The target was a DUF3757 domain-containing protein from Arsenophonus nasoniae.

Target sequence: MIAEKTTVQSFEGGLAIAESQSAPIKFQYCTYRVGVDKTLDMRFTPKNEKEFTIQTVGNLWKEEAGPFGLIYKVCEKTAPENCKFTIRQ

Starting minibinder: ELEGSANIKAELEIFDDGGFAAEIILDFENAPEGEYIFEVTLTDRRARRRKSATATVRSRKRNRFEVPNTQ

Modelled complex:
Amino acid sequence: MIAEKTTVQSFEGGLAIAESQSAPIKFQYCTYRVGVDKTLDMRFTPKNEKEFTIQTVGNLWKEEAGPFGLIYKVCEKTAPENCKFTIRQ
Amino acid sequence: ELEGSANIKAELEIFDDGGFAAEIILDFENAPEGEYIFEVTLTDRRARRRKSATATVRSRKRNRFEVPNTQ
Repeated sequence: MIAEKTTVQSFEGGLAIAESQSAPIKFQYCTYRVGVDKTLDMRFTPKNEKEFTIQTVGNLWKEEAGPFGLIYKVCEKTAPENCKFTIRQ
Repeated sequence: ELEGSANIKAELEIFDDGGFAAEIILDFENAPEGEYIFEVTLTDRRARRRKSATATVRSRKRNRFEVPNTQ
């Protein structure tokens, strides 16, 4: 099998979603570029099916209106170290 | 309070059939202790392929895990 070796080249952005303004913020995924036409989405959840709830940290997470009344929390166009969050249980 | 970030380092080998192997280092030093299921999806827009792999990773300190090949 022939393999092409690559690494993460840039951070595209992170996404979390709340069902309303005051609802818990649920982590969705982070997207990374690993090639010209290749991206890597990374999503994680607790093994026991608990929700992966976060609190965003810093002022670079933007709030955007999503479909069906959802609230998107988006952190993009910045270094991944600027997309910090605390993990809640 | 526990704190994490989107910062990762990853090395990938991408095979001719669109499968891949990845070694991923996460900065989850402050994540709640426990086991997490990671789903990693490689999208190749030129080949119009999308492949996923999963791994179970224990969050304690700087975690290191390998994502196995997918078909």

All structures and binding outcomes here were predicted from modeled complexes, not measured.

The first round made G4F in the binder's first strand, where the glycine's backbone hydrogen-bonded to target F85. When it was introduced, predicted binding improved, and it entered the baseline. The phenylalanine kept that bond and lay against target F85 and I87, probably covering hydrophobic surface that glycine could not reach.

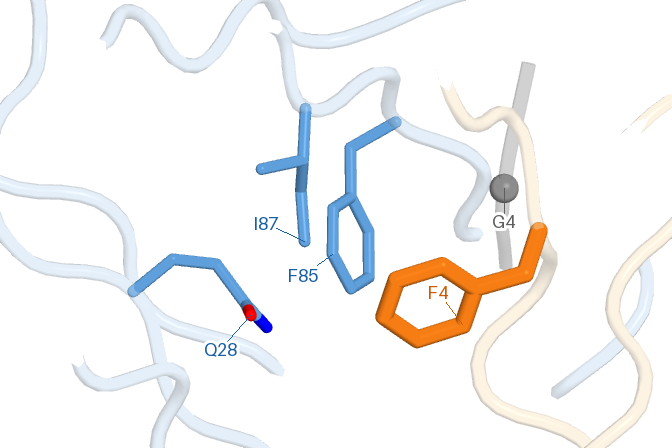
G4F beside target F85 and I87, with the old residue gray, the new side chain orange and target residues blue. In every panel, a dashed line is a polar contact in that particular model; the text follows the consensus of the predictions, so the two can differ.

Next door, E3Y replaced a glutamate resting on target T86. The predicted effect was neither stronger nor weaker binding, so the baseline stood. Tyrosine met the same threonine, apparently gaining little from its ring.

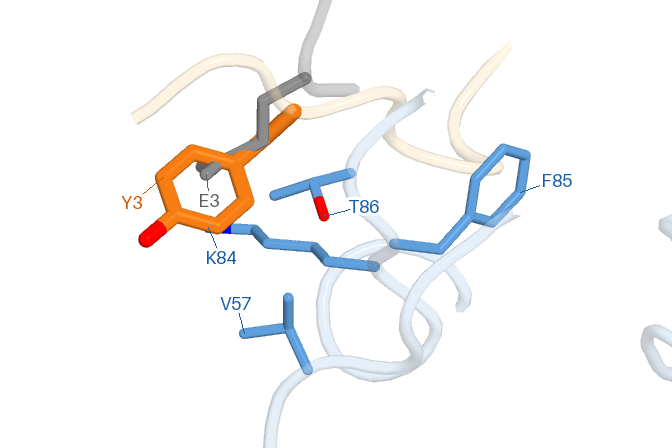
E3Y with target V57, K84, F85 and T86.

I8F/E11P changed a loop isoleucine nestled against target V8, Y32 and M42, and a second-strand glutamate that grazed target T6 and T7. The predicted change was a large decrease in binding. F8 exchanged target M42 for L40, P11 met target K5, and the binder's loop came away from target F11 and P80. Either the ring's bulk or proline's disruption of the strand could have been responsible.

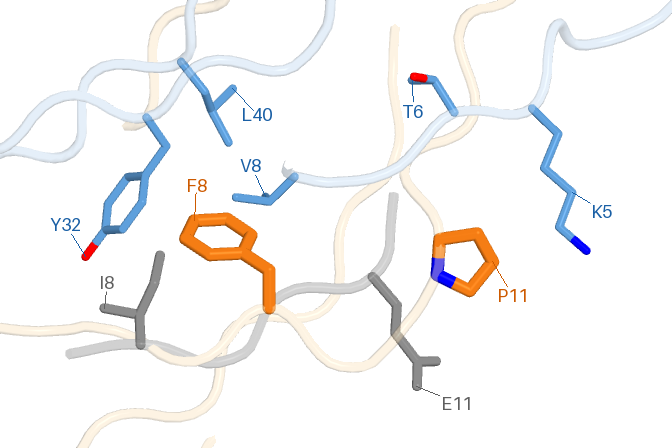
I8F/E11P with target K5, T6, V8, Y32 and L40, the old binder overlaid on the new pose.

E11V/L12F altered the same glutamate and a leucine that touched target L40 and paired with the backbone of target T6. Against the baseline, it sharply lowered predicted affinity. V11 met target T7 and F12 added target T6, V8 and V34, but binder I8 lost target V8, suggesting crowding.

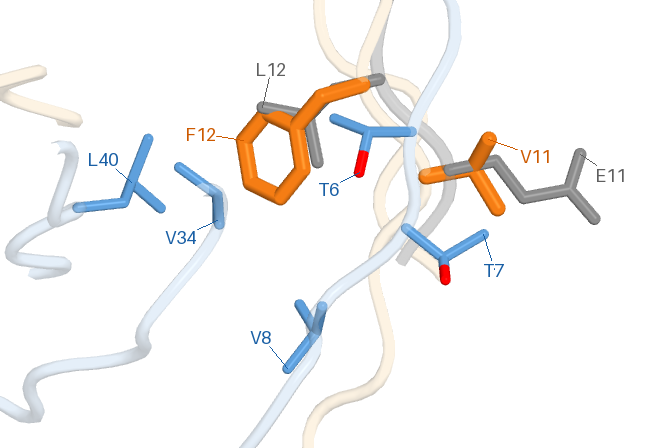
E11V/L12F with target T6, T7, V8, V34 and L40.

S5Y/R50Y replaced a first-strand serine lying on target E81 and K84, and a fifth-strand arginine that brushed target D41. With these introduced, predicted binding was essentially unchanged, and neither was kept. Y5 additionally reached target P80, while Y50 found no lasting partner. Binder L2 lost its hold on target I87, perhaps offsetting any gain.

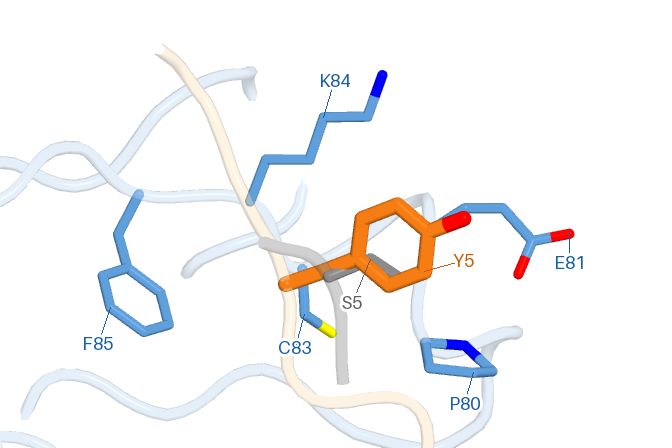
S5Y with target P80, E81, C83, K84 and F85.

N7I/L42Q changed a loop asparagine against target P80 and a fourth-strand leucine loosely facing target V34, T39 and L40. The expected effect was much weaker binding. I7 met target E81 instead, Q42 lay on target L40, and binder A6 lost target F11 and P80. A displaced loop or an amide in nonpolar surroundings could explain the decline.

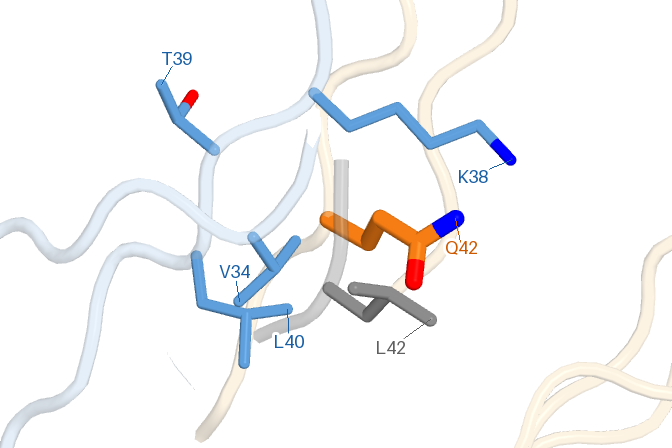
L42Q with target V34, K38, T39 and L40.

L2I/E3L replaced the leucine that touched and backbone-bonded to target I87, and the glutamate on target T86. No real change in binding was predicted, and the baseline stayed. I2 made only glancing contact and L3 moved to target K84, suggesting that this end of the strand tolerated some rearrangement.

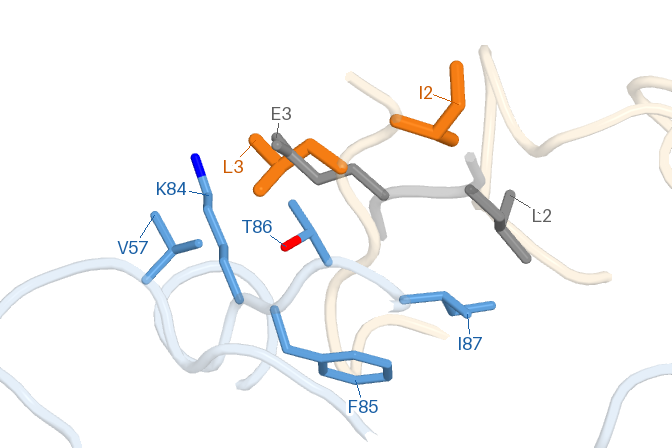
L2I/E3L with target V57, K84, F85, T86 and I87.

L12F/E39D combined the leucine facing target L40 with a fourth-strand glutamate salt-bridged to target R43. Relative to the baseline, it lowered predicted affinity. F12 added target T6, T7 and V34, while the shorter D39 kept its backbone bond but lost the salt bridge. Both designs containing F12 had fared worse, hinting at excess bulk, although it was never tested alone.

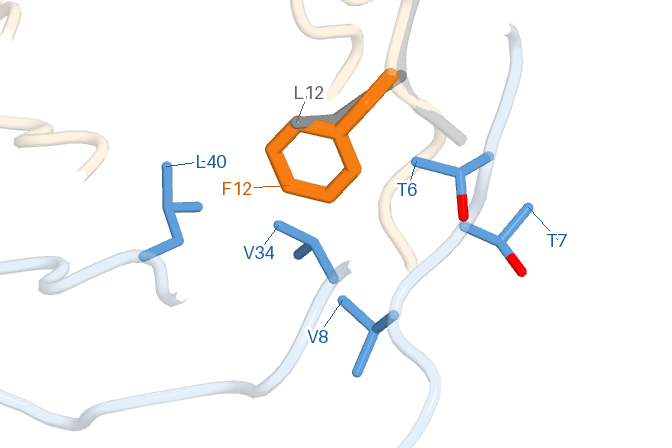
L12F with target T6, T7, V8, V34 and L40.

A6P/L12I changed that leucine again, along with a loop alanine that touched target F11 and P80 and hydrogen-bonded through its backbone to target Y32, P80 and C83. When the pair was introduced, predicted binding improved, and both joined the baseline. P6 kept only the bond to Y32 but nestled among target F11, C30, P80 and C83, while I12 lay against target T6 and V34. Proline may have stiffened the loop, and branched isoleucine suits a strand, but their contributions could not be separated.

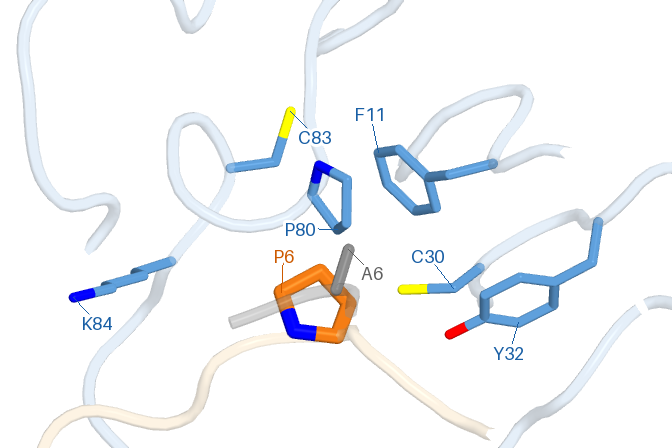
A6P with target F11, C30, Y32, P80, C83 and K84.

L26D/V40Q replaced a third-strand leucine near target M42 and a fourth-strand valine on target L40. The computed effect was far weaker binding. D26 had no stable target contact, and Q40 shifted to target M42. Polar groups on this hydrophobic face probably gave up water without finding replacement hydrogen bonds.

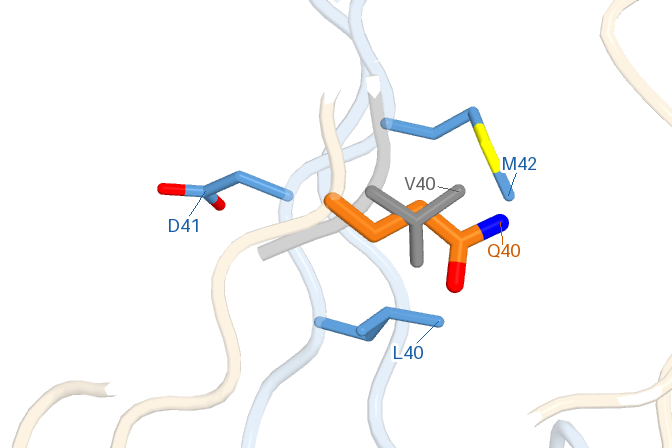
V40Q with target L40, D41 and M42.

E3R/A10G changed the glutamate, now on target V57, and a second-strand alanine that skimmed target T6, T7 and V8. The prediction was a decrease in binding. R3 touched target V57 and T86, and G10 formed a backbone bond with target V8. These contacts did not explain the loss, though glycine may have loosened the strand.

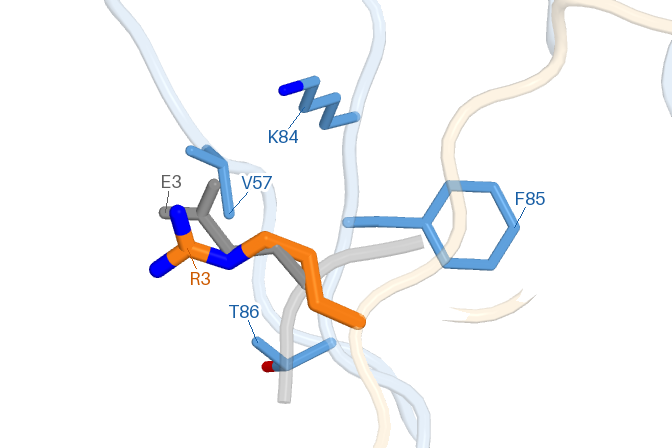
E3R with target V57, K84, F85 and T86.

I12S/V40N replaced the isoleucine against target T6 and V34 and the valine against target L40. Compared with the baseline, it greatly lowered predicted affinity. S12 retained only the backbone bond to target T6, and N40 hardly engaged its neighbors. Strand pairing apparently could not make up for lost hydrophobic packing.

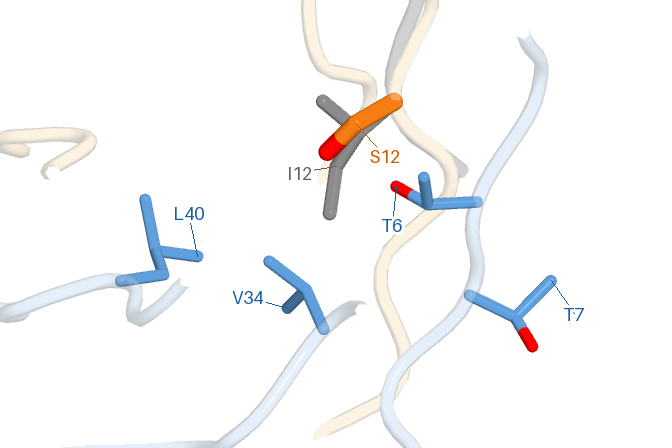
I12S with target T6, T7, V34 and L40.

F38P replaced a fourth-strand phenylalanine seated on target M42 and F44. When it was introduced, predicted binding was greatly weakened. Proline only brushed target R43 and F44. Removing the ring probably left a hydrophobic gap, and proline may also have distorted the strand.

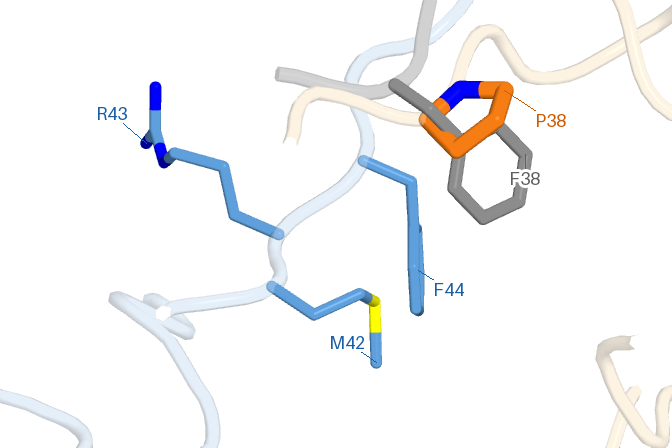
F38P with target M42, R43 and F44.

E1P/L2A changed the terminal glutamate, which touched target T86 and salt-bridged to target R88, and a leucine by then only loosely near target I87. The predicted effect was stronger binding, and both were carried into the baseline. P1 gave up the salt bridge, but A2 settled against target I87 and restored the backbone bond there. Together they may have let the strand sit closer.

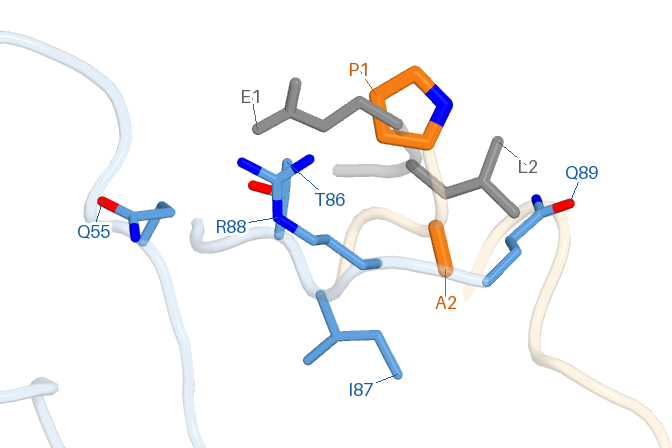
E1P/L2A with target T86, I87, R88 and Q89.

A2R then replaced that alanine on target I87. A decrease in binding was predicted. Arginine kept the backbone bond but not the packing, and binder F4 lost target M42. A long, charged side chain seemed less suited to this nonpolar spot.

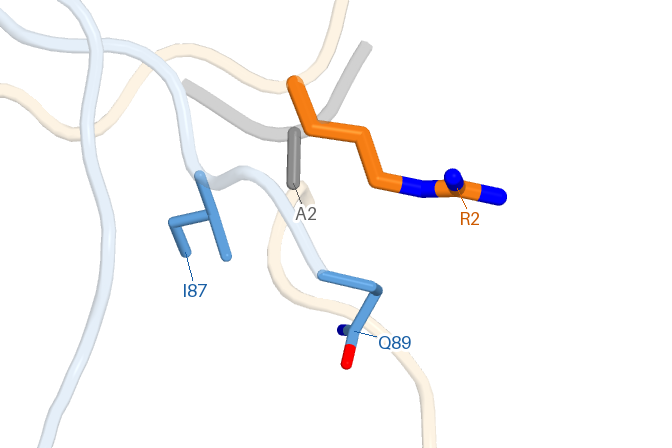
A2R with target I87 and Q89.

E13W/D16W replaced a second-strand glutamate on target I2 and a loop aspartate that touched and backbone-bonded to target M1. The pair kept predicted affinity near the baseline and was not retained. The tryptophans preserved those contacts and added target K5 and A3, respectively. The target's N-terminal segment was perhaps too exposed to reward larger rings.

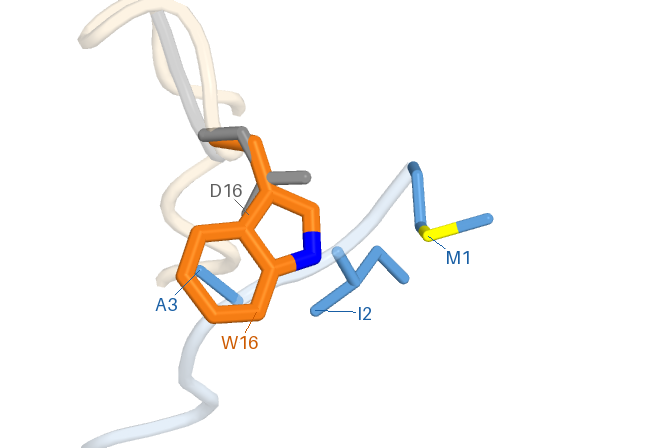
D16W with target M1, I2 and A3.

Y36W/F38P changed a fourth-strand tyrosine on target T45 and P46, and the phenylalanine on target M42 and F44. With both introduced, predicted binding was essentially unchanged, so the baseline remained. P38 again made little contact, but W36 extended to target F44, F52, I87 and Q89. Since F38P alone had been so costly on an earlier baseline, the larger ring probably compensated by covering part of the same hydrophobic surface.

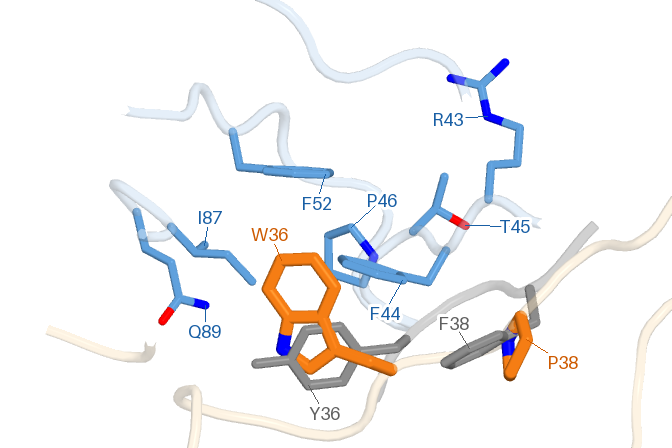
Y36W/F38P with target R43, F44, T45, P46, F52, I87 and Q89.

E35D shortened a fourth-strand glutamate that held target K47 through packing, a backbone bond and a salt bridge. The expected effect was weaker binding. Aspartate preserved all of these interactions, so the contacts offered no explanation, although its lower preference for strands may have mattered.

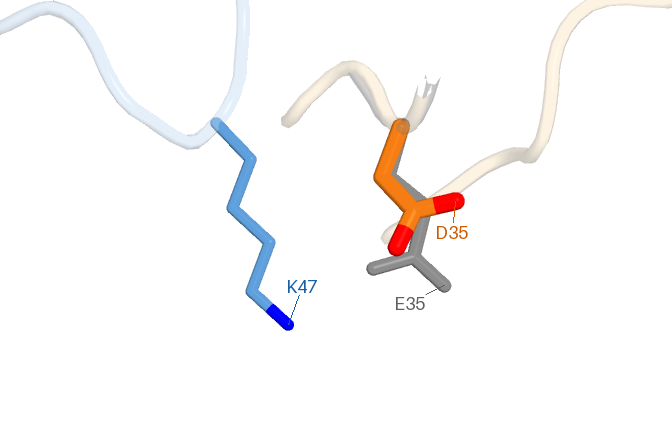
E35D with target K47.

The best design carried E1P/L2A/G4F/A6P/L12I. It was predicted to bind far better than the starting design, with a confidently modeled interface.

Final sequence: PAEFSPNIKAEIEIFDDGGFAAEIILDFENAPEGEYIFEVTLTDRRARRRKSATATVRSRKRNRFEVPNTQ

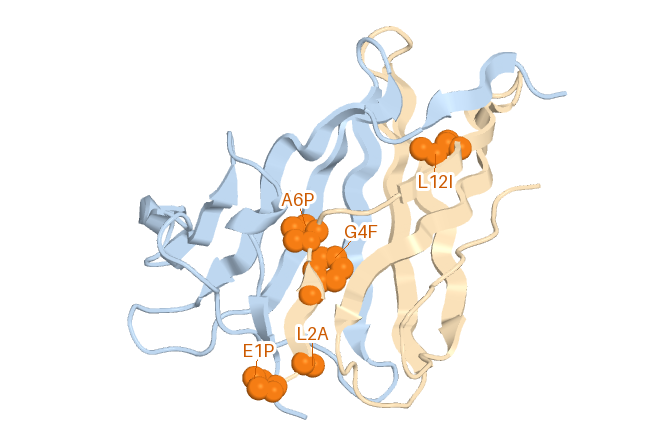
The final complex, with the target pale blue, the binder pale orange and side chains that differ from the start as orange spheres.

The predictions favored a binder that pairs its strands with the target's backbone along F85 to I87, A3 to T6 and T39 to K47, and fills the adjoining surface with well-fitted nonpolar side chains. Phenylalanines at binder positions 4 and 38 suited the patch formed by target M42, F44 and F85. Isoleucines at binder 8 and 12 and valine at 40 covered target V8, Y32, V34 and L40, supported by leucines at binder 26 and 42. Proline at binder 6, by target F11 and P80, and small alanine at binder 2, by target I87, each arrived in a favorable pair. Glutamate was preferred to aspartate at binder 35, opposite target K47.

The predictions argued against arginine at binder 2 and against proline at 38 without a compensating ring nearby. On the evidence of paired substitutions only, they also disfavored polar residues at binder 12, 26, 40 and 42, phenylalanine at 8 or 12, and proline at 11. Large aromatics at binder 3, 5, 13 and 16 brought no clear predicted gain, so bulk appeared useful mainly where the target offered hydrophobic surface and room to receive it.